Interviewer: The target is an HTH marR-type domain-containing protein: MNTPTSKQQAKNVAELTCKLARACVKKETSFASLFNLTPTELRCLRMFSKKTTVSIKEMINELEISAGRVTHILTSLEDKKYITKRVDKKDKRNHLVDLTSESKVFIDELTEKHIELNQNILNKITSDERKLITKVLTRLIDELEQWNKLNKEKLTK

The starting minibinder is: SNEERIKLLEEAIKKDDIDKIVEILRKASKGRDNEEGVRLFFKILIIILRGMSSESLIKVIKEYRKDQ

Modelled complex:
């Protein structure tokens, strides 16, 4: 038995989280388009912010996407001259990805500008509000992750 | 010619000429047929990232998407 306030809060939070997710995707798509990139290609390139070589295994784990999708993304990035692929000579099943010399400086500048852009969005929200948002979102994400971990069947009888 | 395009870009950034910046960026993106074109594209991107405020960059993003 739910009170009207609890039911309304659940509805509002669900709607706002979906709207936030769509807004974030739109922002990332817009930013990436300047560089002839998709949002996922951009996420892949940001893995090189502190290193020039990444394994395909690391990409699959970090990006949480299939091996087939990673391979497709890397082919696109190689065609665009952002990266090159090579086989690890010690283990021919291990594939490594290097930034091109042309893209290295660009990736560093991109990383810094991306942070700056996000800071500008947050500057229109007060410091107290940013702290509250961080706290509330962290707790919500933790609860959703626990829910997902505990098994989807618990929500059915 | 590449040096002239870079000078035009730098002038456009100084003047906050969004339309000109977008025009230069579109041409550079289309000109990536060879290694020289790719290097120019990356150089133009780096100049934009270093030289533009986030406010102006948002305007470039908005204008860039209108025709693409």
């Amino acid at each position: 038995m739910n009170t009207p306030t609890s039911k309304q809060q659940a509805k509002n939070v669900a709607e706002l989280t979906c709207k936030l997710a769509r807004a974030c995707v739109k922002k990332e798509t817009s930013f990436a388009s300047l560089f002839n990139l998709t949002p996922t290609e951009l996420r892949c390139l940001r893995m090189f912010s502190k290193k020039t070589t990444v394994s395909i295994k690391e990409m699959i784990n970090e990006l949480e996407i299939s091996a087939g999708r990673v391979t497709h993304i890397l082919t696109s990035l190689e065609d665009k001259k952002y990266i090159t692929k090579r086989v690890d000579k010690k283990d021919k099943r291990n594939h490594l990805v290097d930034l091109t010399s042309e893209s290295k400086v660009f990736i560093d500048e991109l990383t810094e500008k991306h942070i700056e852009l996000n800071q500008n969005i947050l500057n229109k929200i007060t410091s107290d509000e940013r702290k509250l948002i961080t706290k509330v979102l962290t707790r919500l994400i933790d609860e959703l992750e626990q829910w997902n971990k505990l098994n989807k069947e618990k929500l059915t009888k | 010619s590449n040096e002239e395009r870079i000078k035009l870009l730098e002038e456009a950034i100084k003047k906050d000429d969004i339309d000109k910046i977008v025009e230069i960026l579109r041409k550079a993106s289309k000109g990536r047929d060879n290694e020289e074109g790719v290097r120019l594209f990356f150089k133009i991107l780096i100049i934009i990232l270093r030289g533009m405020s986030s406010e102006s960059l948002i305007k470039v993003i908005k204008e860039y998407r209108k025709d693409q």

Designer: Every structure and outcome here is a computed prediction, unconfirmed by experiment.

Interviewer: How does the first candidate, V38Y, fare?

Designer: It is predicted to be neutral. The binder's V38, on helix 3, rests against target K81. Tyrosine keeps that contact, reaches target K80 and hydrogen-bonds to the backbone of D79. These additions bring no clear gain, so the starting design remains the incumbent.

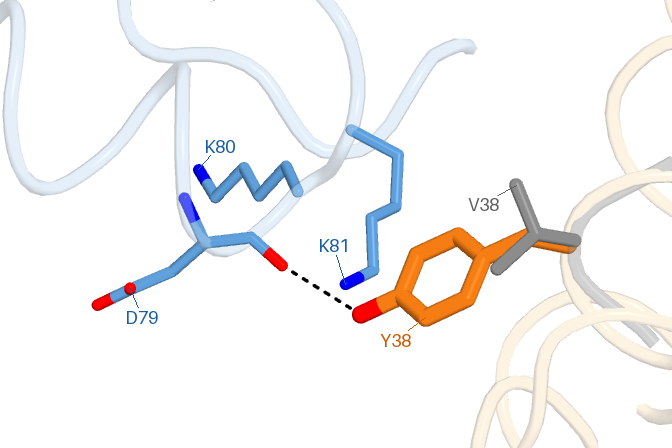
V38Y is shown near target D79, K80 and K81, with the old side chain gray, the new one orange and target residues blue. The close-ups each come from a single predicted structure, whose polar contacts are dashed; a bond that most other predictions lack is treated as absent in the text.

Interviewer: What about F42L, one turn along that helix?

Designer: It is predicted to bind worse and is dropped. The binder's F42 spans target K81, Y82, E102, S103 and F106, whereas leucine reaches only Y82 and F106. In this setting, the smaller side chain probably leaves the patch underfilled.

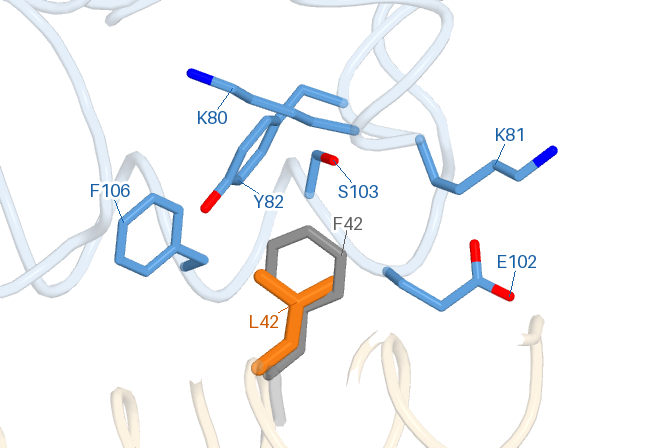
F42L is shown with target K81, Y82, E102, S103 and F106.

Interviewer: And V38E/I46S/S54H?

Designer: That candidate scores far below the incumbent. The model cannot place it reliably, so its contacts are unknown. Before, binder V38 meets target K81, binder I46 covers target V105 and F106, and binder S54 hydrogen-bonds to target N120. Serine at 46 may sacrifice hydrophobic packing, but no change is isolated.

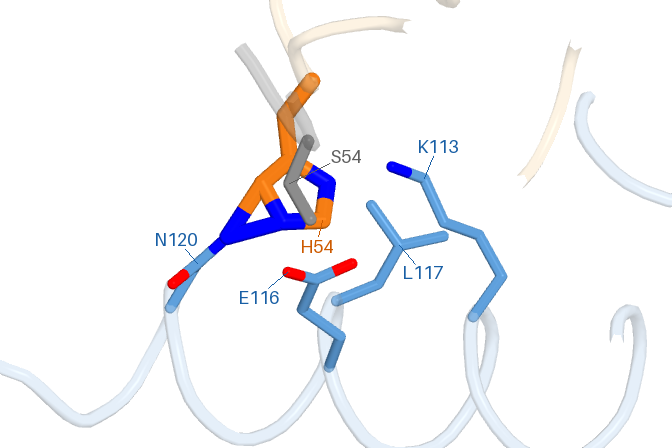
S54H is shown beside target K113, E116, L117 and N120.

Interviewer: How does V38Q/S54Y/L57D compare?

Designer: It is much less likely to bind, by the model, and has no dependable placement. The binder's L57, on helix 4, lies against target L34 and K113. Burying a charged aspartate there could be costly, though the glutamine at 38 or the bulky tyrosine at 54 may contribute.

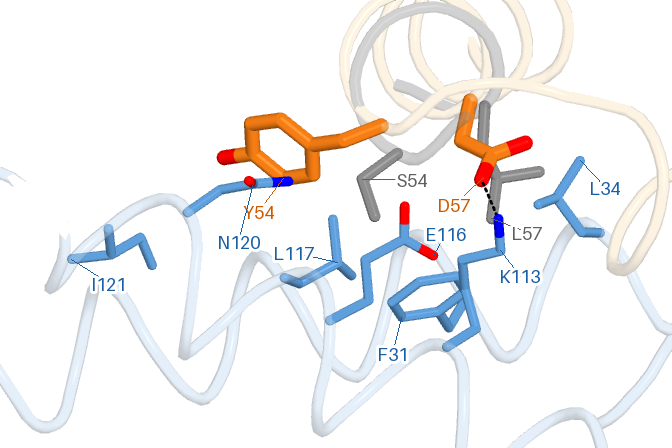
S54Y and L57D are shown among target F31, L34, K113, L117 and N120.

Interviewer: What does S54D do alone?

Designer: It is predicted to destabilize the complex. Like serine, aspartate hydrogen-bonds to target N120, and it adds a salt bridge to K113 and contact with L117. However, it sits near the target's negative E116, and binder I58 loses its contact with target L117. Repulsion and lost packing plausibly outweigh the salt bridge.

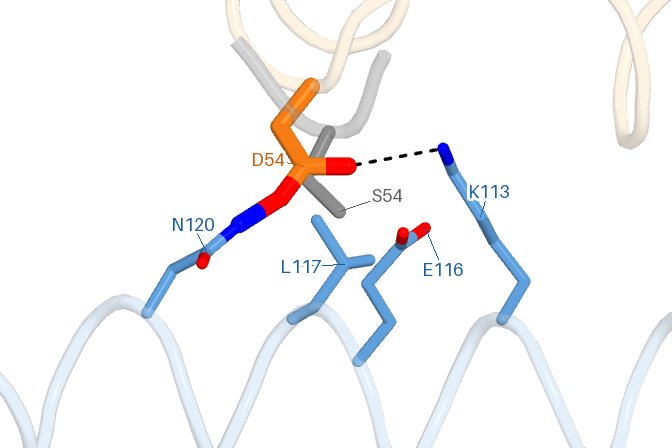
S54D is shown with target K113, E116, L117 and N120.

Interviewer: And S54V, at the same position?

Designer: This one is predicted to bind better and becomes the incumbent. Valine gives up the hydrogen bond and nestles against target E116, L117 and N120, while binder L57 loses touch with target L34. The site seems to prefer compact, uncharged packing to the polar bonds of serine or aspartate.

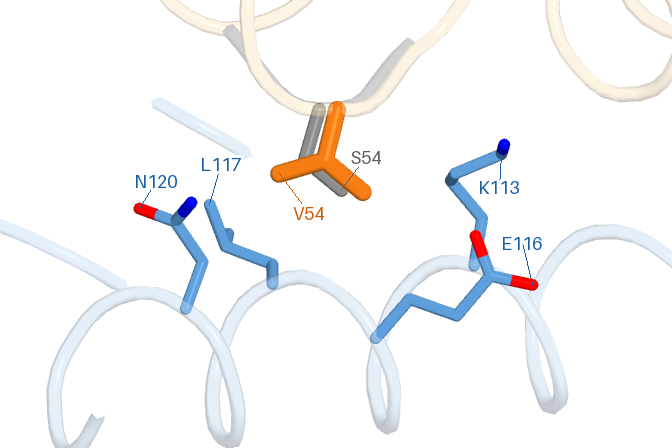
S54V is shown against target K113, E116, L117 and N120.

Interviewer: What happens with V38F/F42L?

Designer: The pair scores above the incumbent, and both changes carry forward. Binder F38 touches target Y82 as well as the K81 that valine reached. Binder L42 keeps target Y82, E102 and F106 but gives up K81 and S103, and binder D33 gains a backbone hydrogen bond to target K81. Since F42L alone is deleterious in the starting design, the ring at 38 may compensate for the one removed at 42.

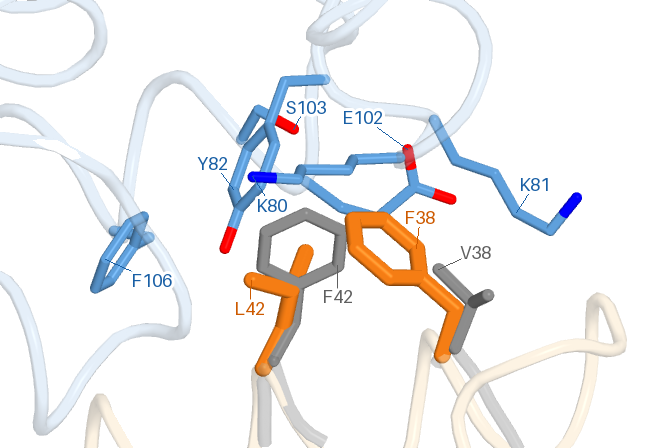
V38F and F42L are shown with target K81, Y82, E102 and F106.

Interviewer: What is the prediction for D33Y/L49K?

Designer: It is strongly deleterious, by the model, leaving no trustworthy arrangement of the complex. Binder L49 sits among target F35, F106, E109, L110 and K113, with a backbone hydrogen bond to K113. That largely hydrophobic pocket probably suits lysine poorly. Replacing binder D33 might also disturb the loop that bonds to target K81.

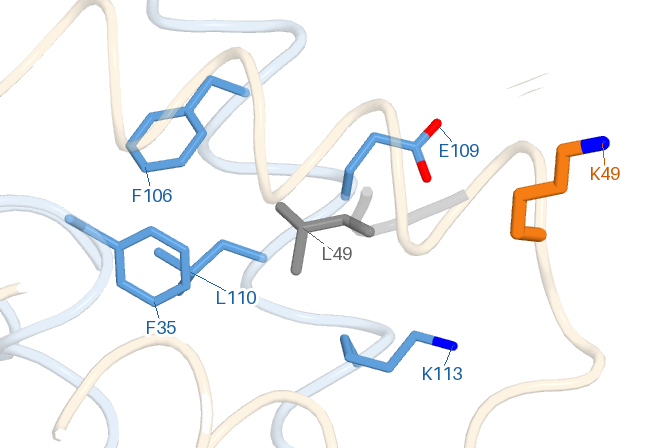
L49K is laid onto the earlier design's pose, among target F35, F106, E109, L110 and K113.

Interviewer: And L25K/R50P/I58Q?

Designer: It is predicted to bind far worse, and its position is uncertain. In the incumbent, binder L25 grazes target L34, binder R50 forms a salt bridge with target E109, and binder I58 leans on target L117. Proline cannot make that bridge and may distort helix 3, while the other changes make hydrophobic positions polar. Any of them could be responsible.

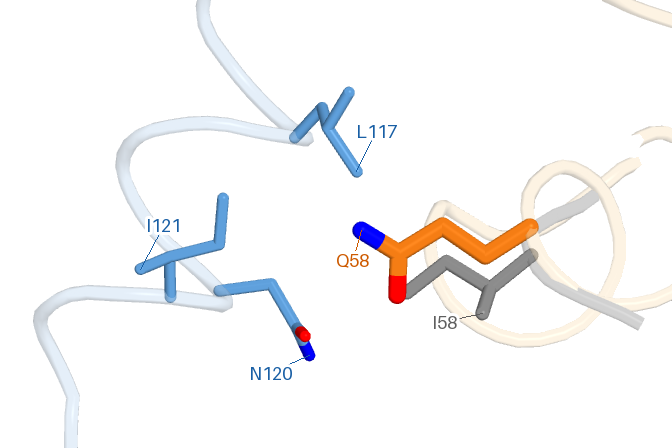
I58Q is overlaid on the earlier design's pose, near target L117, N120 and I121.

Interviewer: How about L57M/I61N, both on helix 4?

Designer: That scores far below the incumbent, with no reliable new contacts to inspect. Beforehand, binder L57 touches target K113, and binder I61 fits against target S30, F31 and L34. Polar asparagine seems a poor match for that greasy surface, though its effect cannot be separated from the methionine's.

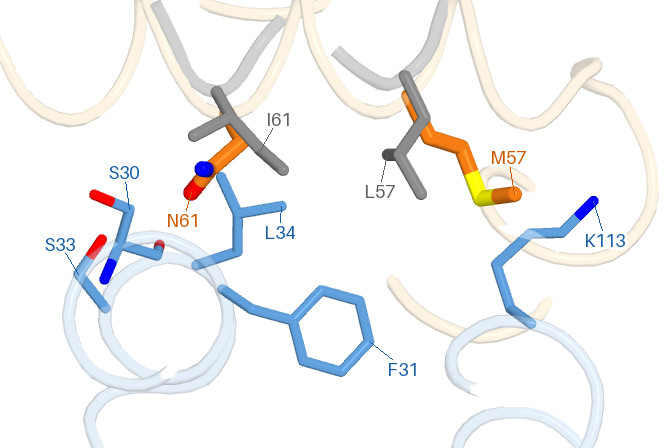
L57M and I61N are laid onto the earlier design's pose, beside target S30, F31, L34 and K113.

Interviewer: Where does L25V/R32T/I61Y land?

Designer: The model finds it much less likely to bind and cannot settle on a placement. Tyrosine may be too large for the space binder I61 fills beside target F31 and L34. Shortening binder R32 could also cost its hydrogen bond to target N36, and shortening binder L25 its faint contact with target L34.

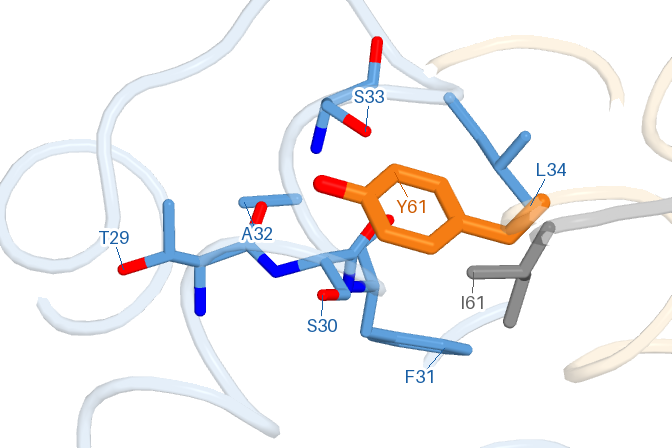
I61Y is overlaid on the earlier design's pose, with target S30, F31, S33 and L34.

Interviewer: What does L57F do?

Designer: It scores about level with the incumbent, so leucine stays. Phenylalanine keeps target K113 and adds F31 and L34, but binder I61 loses its contact with target F31. The ring may simply take over surface its neighbor already covers.

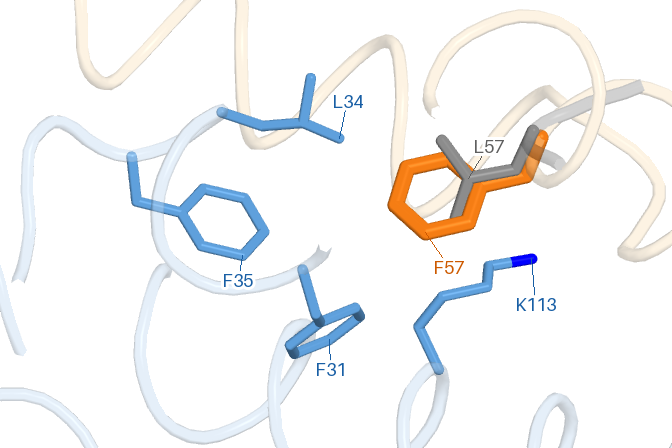
L57F is shown among target F31, L34, F35 and K113.

Interviewer: And E10K/S29Q/F41Y?

Designer: It is predicted to bind far better, and all three changes enter the incumbent. On helix 2, binder Q29 lies against target N36, which serine only brushed. On helix 3, Y41 trades phenylalanine's packing against target F35 for light contact with L34, F35, N36 and Y82. Binder R32 shifts its packing from target N36 to K80, bonding to that residue's backbone, and binder Y64 gains a hydrogen bond to target N36.

This rearranged polar network may explain the gain, but no single change can take the credit. Binder position 10 has no steady target contact before or after, so contacts cannot explain any part it plays.

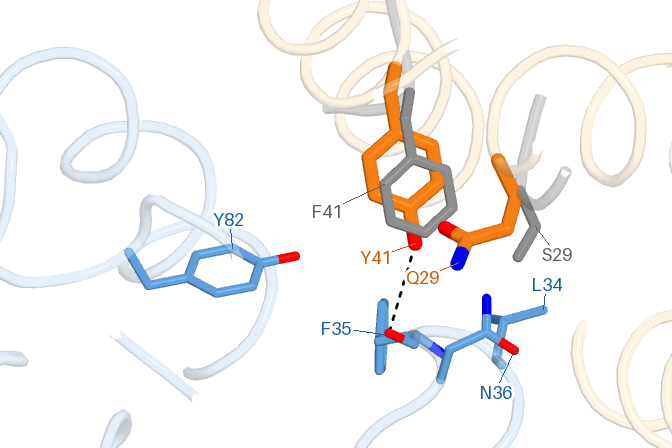
S29Q and F41Y are shown with target L34, F35, N36 and Y82.

Interviewer: What comes of F38Y/V60W?

Designer: The pair is predicted to be neutral and is not kept. Binder Y38 gains a hydrogen bond to the backbone of target K81 but loses Y82. Binder W60 presses on target L34, which valine only skimmed, and binder Y64 reaches target S30. Meanwhile, binder L25 and R32 lose their respective contacts with target L34 and K80. Gains and losses appear to cancel.

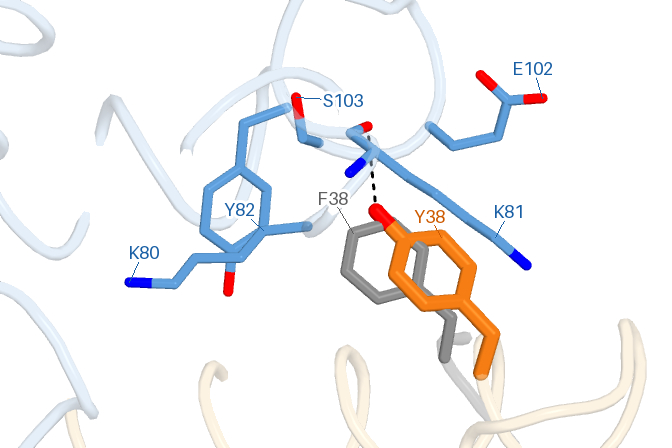
F38Y is shown near target K80, K81 and Y82.

Interviewer: How does R32A/R65N fare?

Designer: It is predicted to destabilize the complex. The binder's loop residue R32 hydrogen-bonds to target Y82 and the K80 backbone, while alanine makes no lasting contact. Binder R65 bonds to target S30 and lies along S30 and S33, whereas asparagine only bonds to S33. Binder L42 picks up target Y82, but binder L57 loses target L34 and binder Y64 loses its bond to target N36. The reach of one or both arginines probably matters.

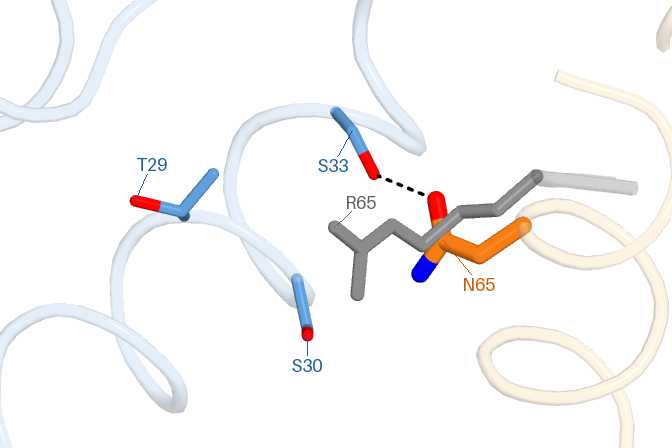
R65N is shown beside target T29, S30 and S33.

Interviewer: And L57N/Y64W?

Designer: It scores far below the incumbent and yields no credible pose. In the incumbent, binder L57 contacts target L34 and K113, while binder Y64 covers target S33, L34 and N36 and hydrogen-bonds to N36. Asparagine removes hydrophobic surface, and tryptophan is bulkier and lacks tyrosine's hydroxyl, so either could contribute.

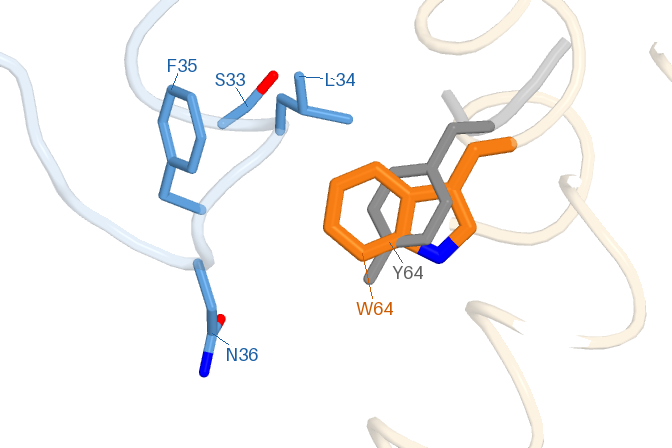
Y64W is shown with target S33, L34, F35 and N36.

Interviewer: Which design is best overall?

Designer: The one carrying E10K/S29Q/V38F/F41Y/F42L/S54V, which is predicted to bind far better than the start. Its sequence is: SNEERIKLLKEAIKKDDIDKIVEILRKAQKGRDNEEGFRLYLKILIIILRGMSVESLIKVIKEYRKDQ

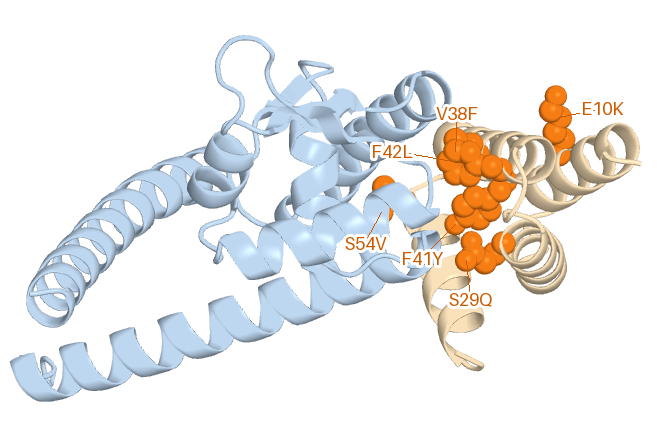
The whole final complex is shown with the target pale blue, the binder pale orange and side chains that differ from the start as orange spheres.

Interviewer: What does this target want from a binder?

Designer: The predictions favor a hydrophobic face across two helices. Binder L42, L45, I46 and L49 cover the patch around target F35, V105, F106 and L110, while binder L57 and I61 meet target L34. Position 54 suits a compact nonpolar residue beside target L117, and an aromatic ring at 38 or 42 appears useful against target K81 and Y82.

Around that face, they favor polar side chains with reach: binder Q29 and Y64 at target N36, binder R32 at target K80 and Y82, binder R50 at target E109, and binder R65 at target S30. The support for binder K10, Q29 and Y41 applies only to the set.

They argue against negative charge near target E116. Less certainly, because those changes come in groups, they also disfavor polar or charged residues at binder 46, 49, 57, 58 and 61, a large ring at 61, proline at 50, and shorter replacements for R32 and R65. Extra bulk that displaces a neighbor's contacts brings no predicted benefit.